# Designing a minibinder against a Bacteroidota SGNH esterase domain

This site asks a binder to satisfy two kinds of chemistry at once. Serine, histidine and exposed backbone offer hydrogen bonds, while aromatic and aliphatic side chains close by present a greasy surface. The target is an SGNH hydrolase-type esterase domain-containing protein from a Bacteroidota bacterium, and the binder is a helical miniprotein of 78 residues. All structures here are modeled, so every binding effect is a prediction rather than a measurement.

Target sequence: MDRKKKVLFIGDSLTEWFQLEKYFPDVGIINEGIAGDTTYGVLERLDGIIENQVDMIFLMIGINDVFNSFQKDDIIENQELIIEQVLTHVNGTKVIVQSLLPVNETMLGSPGYLNKLIRYINQELKSHCDARKLTYLNLFPDFLEGKEMKKEYTTDGGHLSPAGYDLWAEKIRAFIG

Starting binder: VEEILKEVRYHIDQLQFILFRLRLRLEAARERERRDGASASAEIARIEAAIREGREQHARAQRRKAELRRLEEELRRQ

Co-folded model of the target and the binder:
Amino acid sequence: MDRKKKVLFIGDSLTEWFQLEKYFPDVGIINEGIAGDTTYGVLERLDGIIENQVDMIFLMIGINDVFNSFQKDDIIENQELIIEQVLTHVNGTKVIVQSLLPVNETMLGSPGYLNKLIRYINQELKSHCDARKLTYLNLFPDFLEGKEMKKEYTTDGGHLSPAGYDLWAEKIRAFIG
Amino acid sequence: VEEILKEVRYHIDQLQFILFRLRLRLEAARERERRDGASASAEIARIEAAIREGREQHARAQRRKAELRRLEEELRRQ
Repeated sequence: MDRKKKVLFIGDSLTEWFQLEKYFPDVGIINEGIAGDTTYGVLERLDGIIENQVDMIFLMIGINDVFNSFQKDDIIENQELIIEQVLTHVNGTKVIVQSLLPVNETMLGSPGYLNKLIRYINQELKSHCDARKLTYLNLFPDFLEGKEMKKEYTTDGGHLSPAGYDLWAEKIRAFIG
Repeated sequence: VEEILKEVRYHIDQLQFILFRLRLRLEAARERERRDGASASAEIARIEAAIREGREQHARAQRRKAELRRLEEELRRQ
């Protein structure tokens, strides 16, 4: 019997409520999602959650920063700090940085700027990953219908439905093995 | 303690999301007031009050989370 692969997930409510063990029963899932968390919250606890050796890390964080009206440059800076801290700690671990997902602006009652802002943040995140030769998983377009998150994938415009989680699991399955 | 922490985290997430949606409603109401005059002022006041109440609840939930985290750490040392 070969050693079970250990995969760490770092994020917020989207990650915390992801029933990963159901989708990947043969994988040692370590879910470090915390509902409501921001890039600042992840930075605060990061040392504690990356001290154990794992084979793979999935990172998605920043949407609550947007919801809290944090400045885009601060969000980007914090995402980059998180990535650099992860890279300093890891030895032989594959790190997969995931884009933020779109939102459904119609359901939120948004004037239409949120997905443009998220796309901008994602572009900067991708650039950082490219410069560091890190795997960047661009999930953003997969969740769209037109200019916003497909209604089927969300319960309220910001949180995922079961169908949204099915899609997310489908997109990461190739990486987990 | 872990189950209670999950409930508090859920509450924090919901409060942040509610506050975000209130902020969007406030901006829309302020835009209508600029165009229609005082007809939106009562709505704006109600939204501002809801935001103040939500911020107080959020702060309490964050303090509760911090207290539970400290308790959880203390129990692990036993």

The binder meets the target through its first helix, from R9 to L24. Each variant makes one or more swaps in the incumbent, the best design so far, and is compared with it.

## 1. Y10->R, R23->T, L24->S

With Y10->R, R23->T and L24->S in helix 1, the variant is predicted to bind worse. R10 still lies against target W17, and T23 loses only a faint contact. L24 rested on target L108 and S110, whereas serine just grazes the G109–P111 loop. Lost nonpolar surface is a plausible cause, though no swap is isolated.

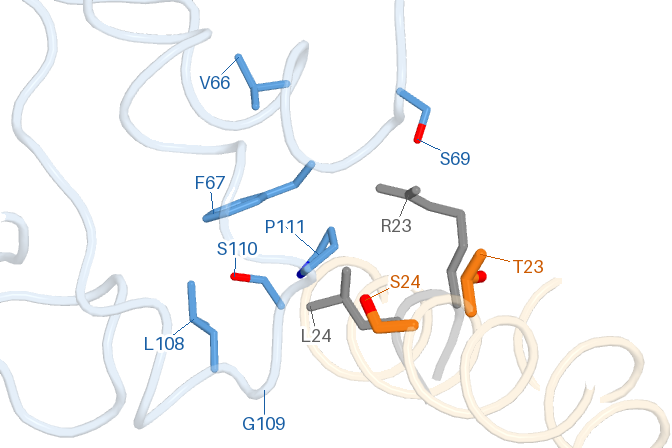
L24->S and R23->T near target F67 and L108–P111, with old side chains gray, new ones orange and target residues blue. Throughout, dashed lines are the polar contacts of just the one model drawn; some don't hold up in repeat predictions, and the text doesn't count them.

## 2. R9->Y, L24->F

The pair R9->Y and L24->F scores far above the incumbent. Y9 keeps arginine's contact with target I34 and adds A35. F24 trades target L108 for a broader footing on G109, S110, P111 and L114, while binder F20 also leaves L108. Flat rings may suit both patches, but the credit cannot be divided. Both swaps carry forward.

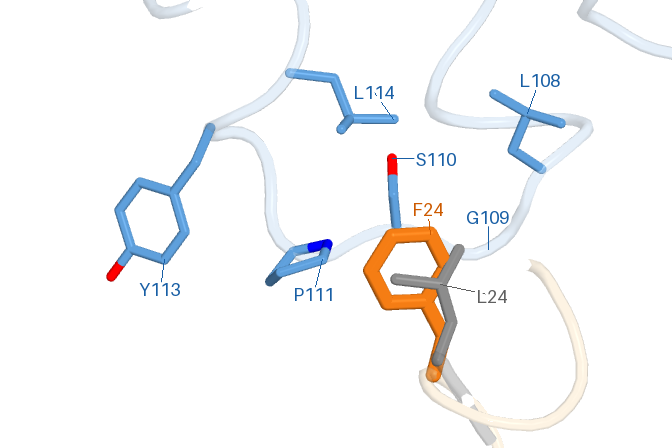
L24->F beside target L108–P111, Y113 and L114.

## 3. F17->N, R21->L

After F17->N and R21->L, predicted affinity is far lower, and the model cannot place the binder reliably. F17 sat among target F67, L108, D156, G158 and H159, and R21 leaned on L108. A small amide probably cannot fill the ring's space, although R21->L may also contribute.

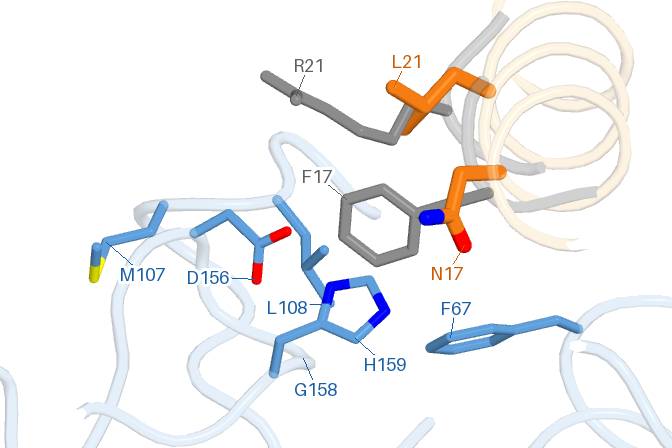
F17->N and R21->L among target F67, M107, L108, D156 and H159.

## 4. E72->R

E72->R, in helix 2, outperforms the incumbent in silico and is kept. Neither side chain makes a lasting contact with the target. The one new feature brings binder R69 near target R45, a pairing of like charges, so the contacts do not explain the gain.

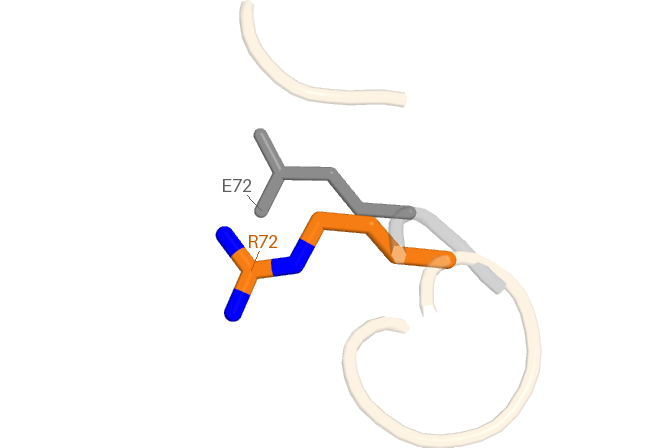
E72->R, with no target residue close enough to draw.

## 5. F20->Y, R23->Y

Combining F20->Y with R23->Y gives a variant that scores far below the incumbent. Y20 keeps target F67 and hydrogen-bonds to N68, but loses L114. R23, which in the incumbent bonds to target S69 and the F67 backbone, gives way to a tyrosine with no stable partner. Binder Y9 also leaves target I34 and A35, and D13 stops resting on G36, suggesting that the helix shifts.

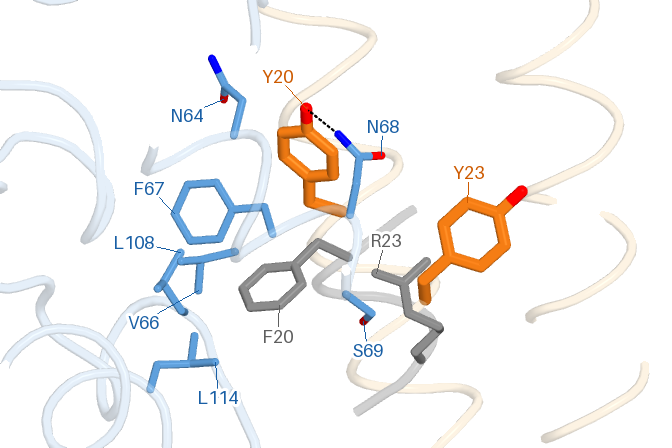
F20->Y and R23->Y near target F67, N68, S69 and L114.

## 6. D13->L

The D13->L variant is predicted to bind far worse, and its placement is uncertain. The aspartate hydrogen-bonds to target S13, H159 and the G36 backbone while nestling against A35 and G36. Leucine is similar in shape but can make none of those bonds, which likely leaves the target's polar groups unsatisfied.

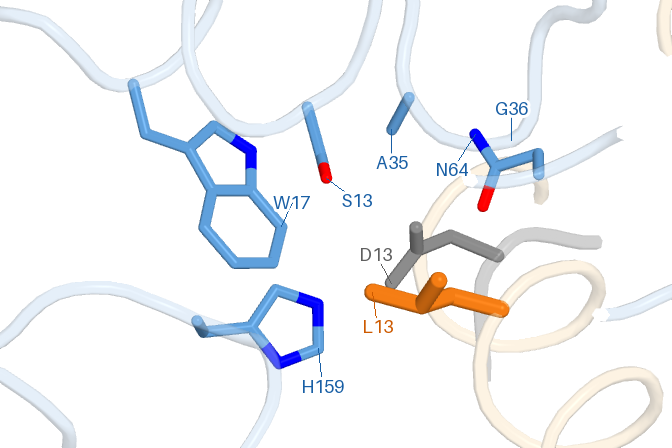
D13->L facing target S13, A35, G36 and H159.

## 7. I12->V, D13->N, R23->L

Together, I12->V, D13->N and R23->L underperform by a wide margin in silico, with no dependable docked model. I12 only brushed target G36, but R23 and D13 both made hydrogen bonds. Leucine cannot replace those of R23, and asparagine lacks the charge of D13 and turns an acceptor into a donor. Either change could be responsible.

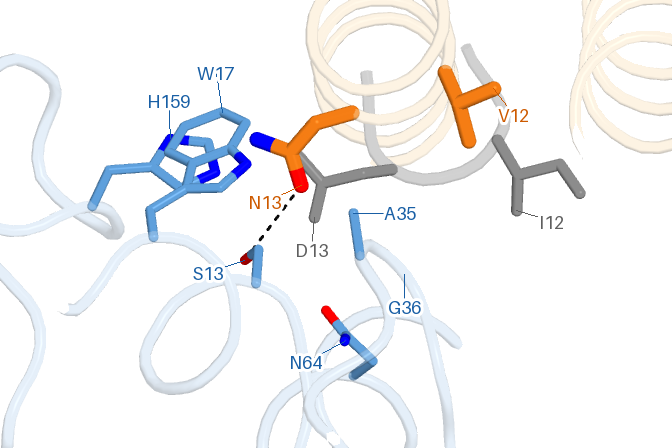
D13->N and I12->V near target S13, G36 and H159.

## 8. D13->Q

With D13->Q alone, predicted affinity is far lower and the binder again has no well-defined position. Glutamine can hydrogen-bond, but it is longer and neutral. Taken with leucine and asparagine, this suggests that target S13, G36 and H159 call for a short carboxylate, and that polarity alone is not enough.

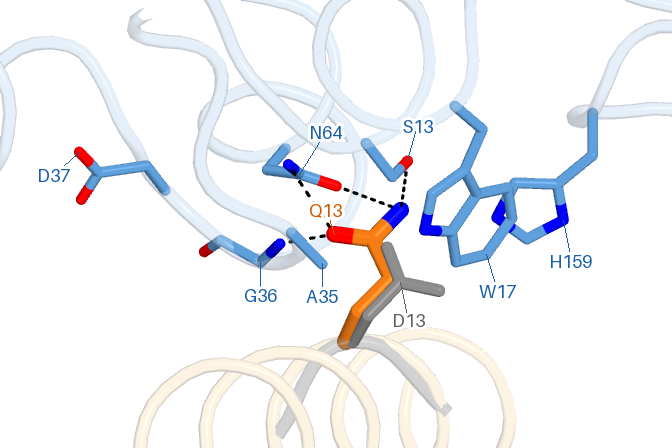
D13->Q among target S13, W17, G36 and H159.

## 9. K6->R

K6->R scores about level with the incumbent and is not adopted here. Both side chains are long and positive, and both only skim target E16 at the edge of the interface.

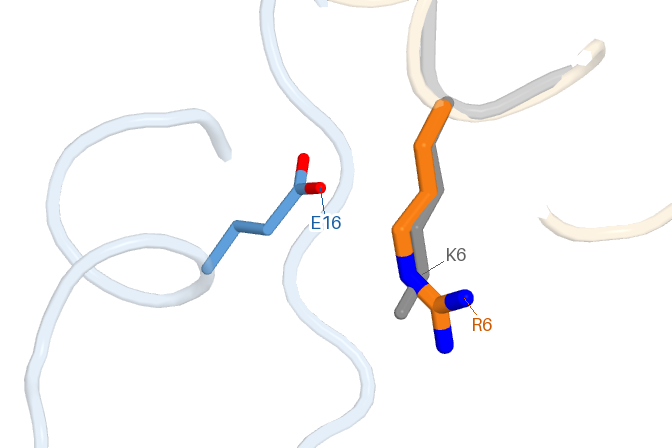
K6->R beside target E16.

## 10. R21->E

The charge reversal R21->E is predicted to bind far worse. Arginine lies along target L108, which the shorter glutamate scarcely reaches. Binder R69 also moves away from target R45. These changes seem small for so large a drop; an added acid on the same side of the site as target D156 may be unfavorable.

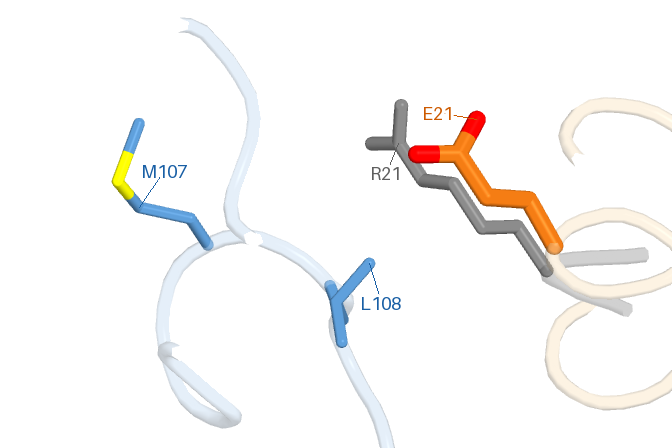
R21->E next to target M107 and L108.

## 11. S39->D

S39->D leaves predicted affinity essentially unchanged, so the incumbent stays. Neither serine nor aspartate engages the target from this binder loop. Binder Q16 loses its contact with target N68 at no evident cost.

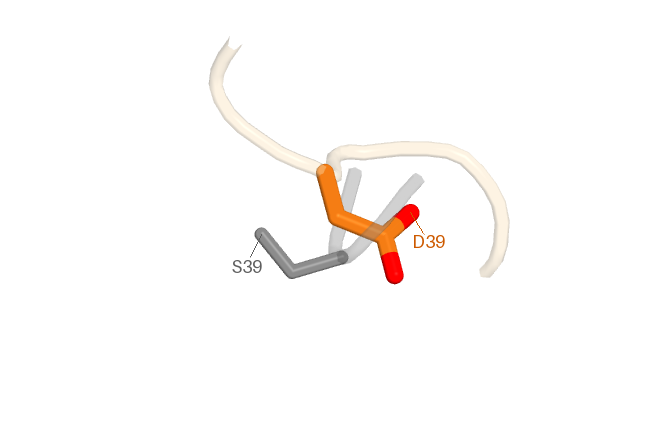
S39->D, with no target residue within drawing range.

## 12. K6->R, F20->L, R55->E

The combination of K6->R, F20->L and R55->E scores above the incumbent, and all three swaps carry forward. L20 keeps target F67 but gives up L114. Binder F24 now reaches target L108 as R21 leaves it, and binder E27 meets target P111. The smaller leucine may let its neighbors settle against this loop. R6 still skims target E16 and was neutral alone. Position 55 in helix 2 stays clear of the target, but its effect is not separated from that of F20->L.

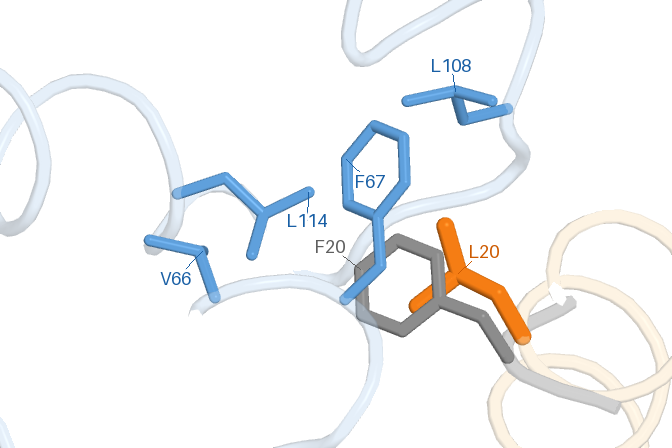
F20->L near target V66, F67, L108 and L114.

## 13. F24->L

Reverting with F24->L performs about the same in silico, and F24 remains. Leucine holds target L108, G109 and S110 but loses P111 and L114, while binder E27 moves from target P111 to Y113. The ring appears dispensable in this background, which hints that R9->Y mattered in variant 2 without establishing it.

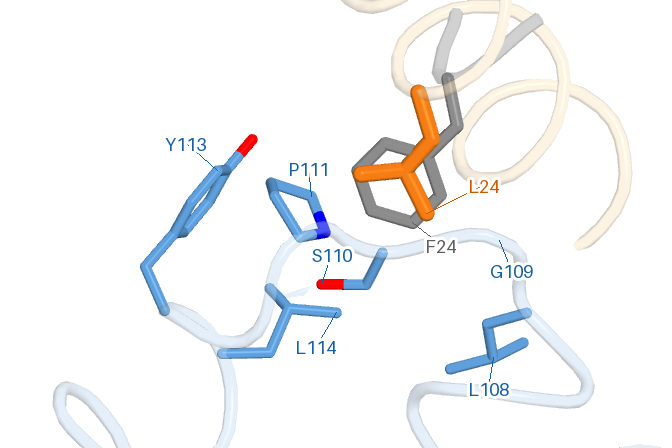
F24->L against target L108–P111, Y113 and L114.

## 14. F17->N, L20->E, E27->I

For F17->N, L20->E and E27->I together, predicted affinity is far lower, and no trustworthy binding mode emerges. F17 and L20 both covered target F67, and E27 touched P111. Putting an amide and an acid opposite that aromatic ring probably undoes the nonpolar center of the interface, though the swaps cannot be judged separately.

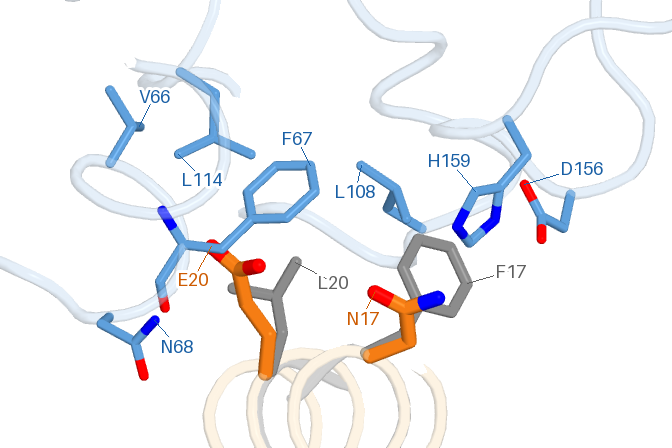
F17->N and L20->E, laid onto the earlier design's pose, near target F67, L108 and H159.

## 15. Q16->F

Q16->F scores far below the incumbent. Glutamine hydrogen-bonds to the target G36 backbone and touches N68, whereas phenylalanine contacts F67 instead. Binder D13 loses its bond to target S13 while gaining one to W17, and binder Y9 lifts off target I34 and A35. The bulky ring seems to disturb the polar network, and new packing, including binder R21 on target L108, does not compensate.

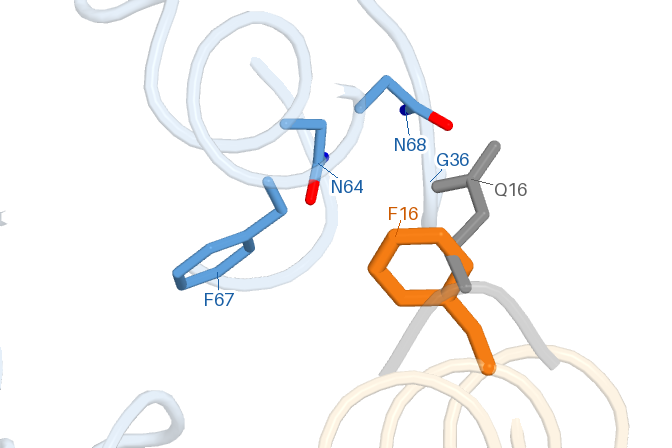
Q16->F among target G36, N64, F67 and N68.

## 16. F17->R, L20->Y

A variant carrying F17->R and L20->Y is predicted to bind far worse, with its docking unresolved. Arginine might seem a partner for target D156, but the space F17 fills is also lined by F67 and L108, where burying a charge is likely costly. Tyrosine replaces the leucine on target F67 and may share the blame, as it also appears in variant 5.

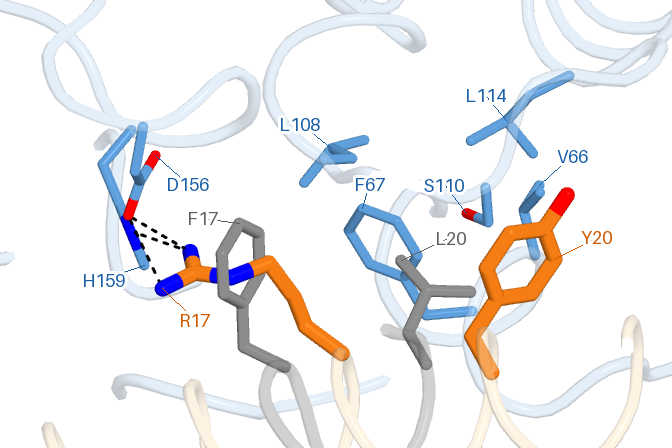
F17->R and L20->Y near target F67, L108, D156 and H159.

## 17. F17->D, F24->Y

F17->D with F24->Y underperforms heavily in silico. D17 loses all the ring's packing and sits near the like charge of target D156. Y24 keeps most of phenylalanine's contacts, losing only target L108. Binder R21 gains target L108 and a bond to the D156 backbone, without rescuing the variant. Position 17 is the likelier cause.

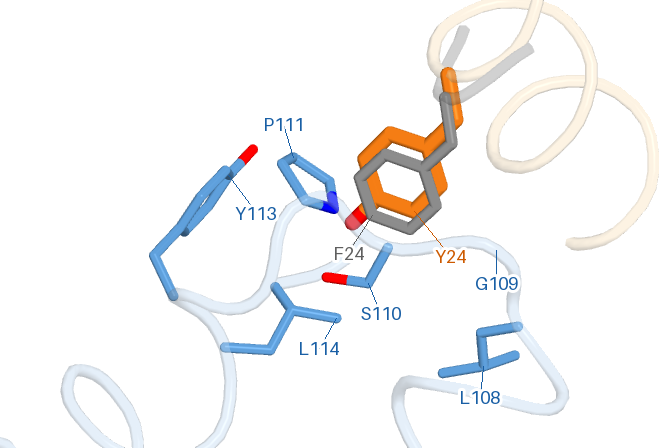
F24->Y beside target L108–P111, Y113 and L114.

## The final design

The best design is variant 12, which carries K6->R, R9->Y, F20->L, L24->F, R55->E and E72->R. It is predicted to bind far better than the start, with a confidently modeled interface.

Final binder: VEEILREVYYHIDQLQFILLRLRFRLEAARERERRDGASASAEIARIEAAIREGEEQHARAQRRKAELRRLREELRRQ

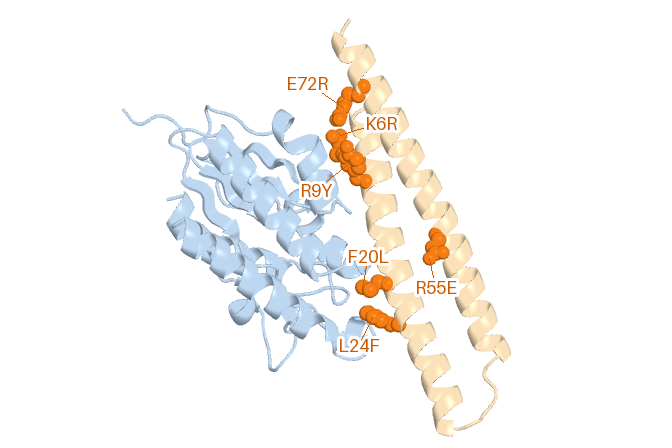
The whole final complex, with the target pale blue, the binder pale orange and side chains that differ from the start as orange spheres.

## What this target wants

The predictions favor one helix with a polar anchor beside a nonpolar patch. On the binder, the anchor is D13, a short carboxylate bonding to target S13, H159 and the G36 backbone, supported by the amide of Q16. The patch centers on binder F17, between target F67, L108 and H159, with leucine at position 20 and either phenylalanine or leucine at 24 against the target's L108–P111 loop. At the other end, binder Y9 covers target I34 and A35, and Y10 rests on W17. Arginine is favored over glutamate at binder positions 21 and 72, although contacts explain little of either preference.

The predictions argue against replacing D13, putting a bulky ring at 16, or placing an acid at 21. Polar or charged residues at 17 and tyrosine at 20 also look best avoided, though they appear only alongside other swaps.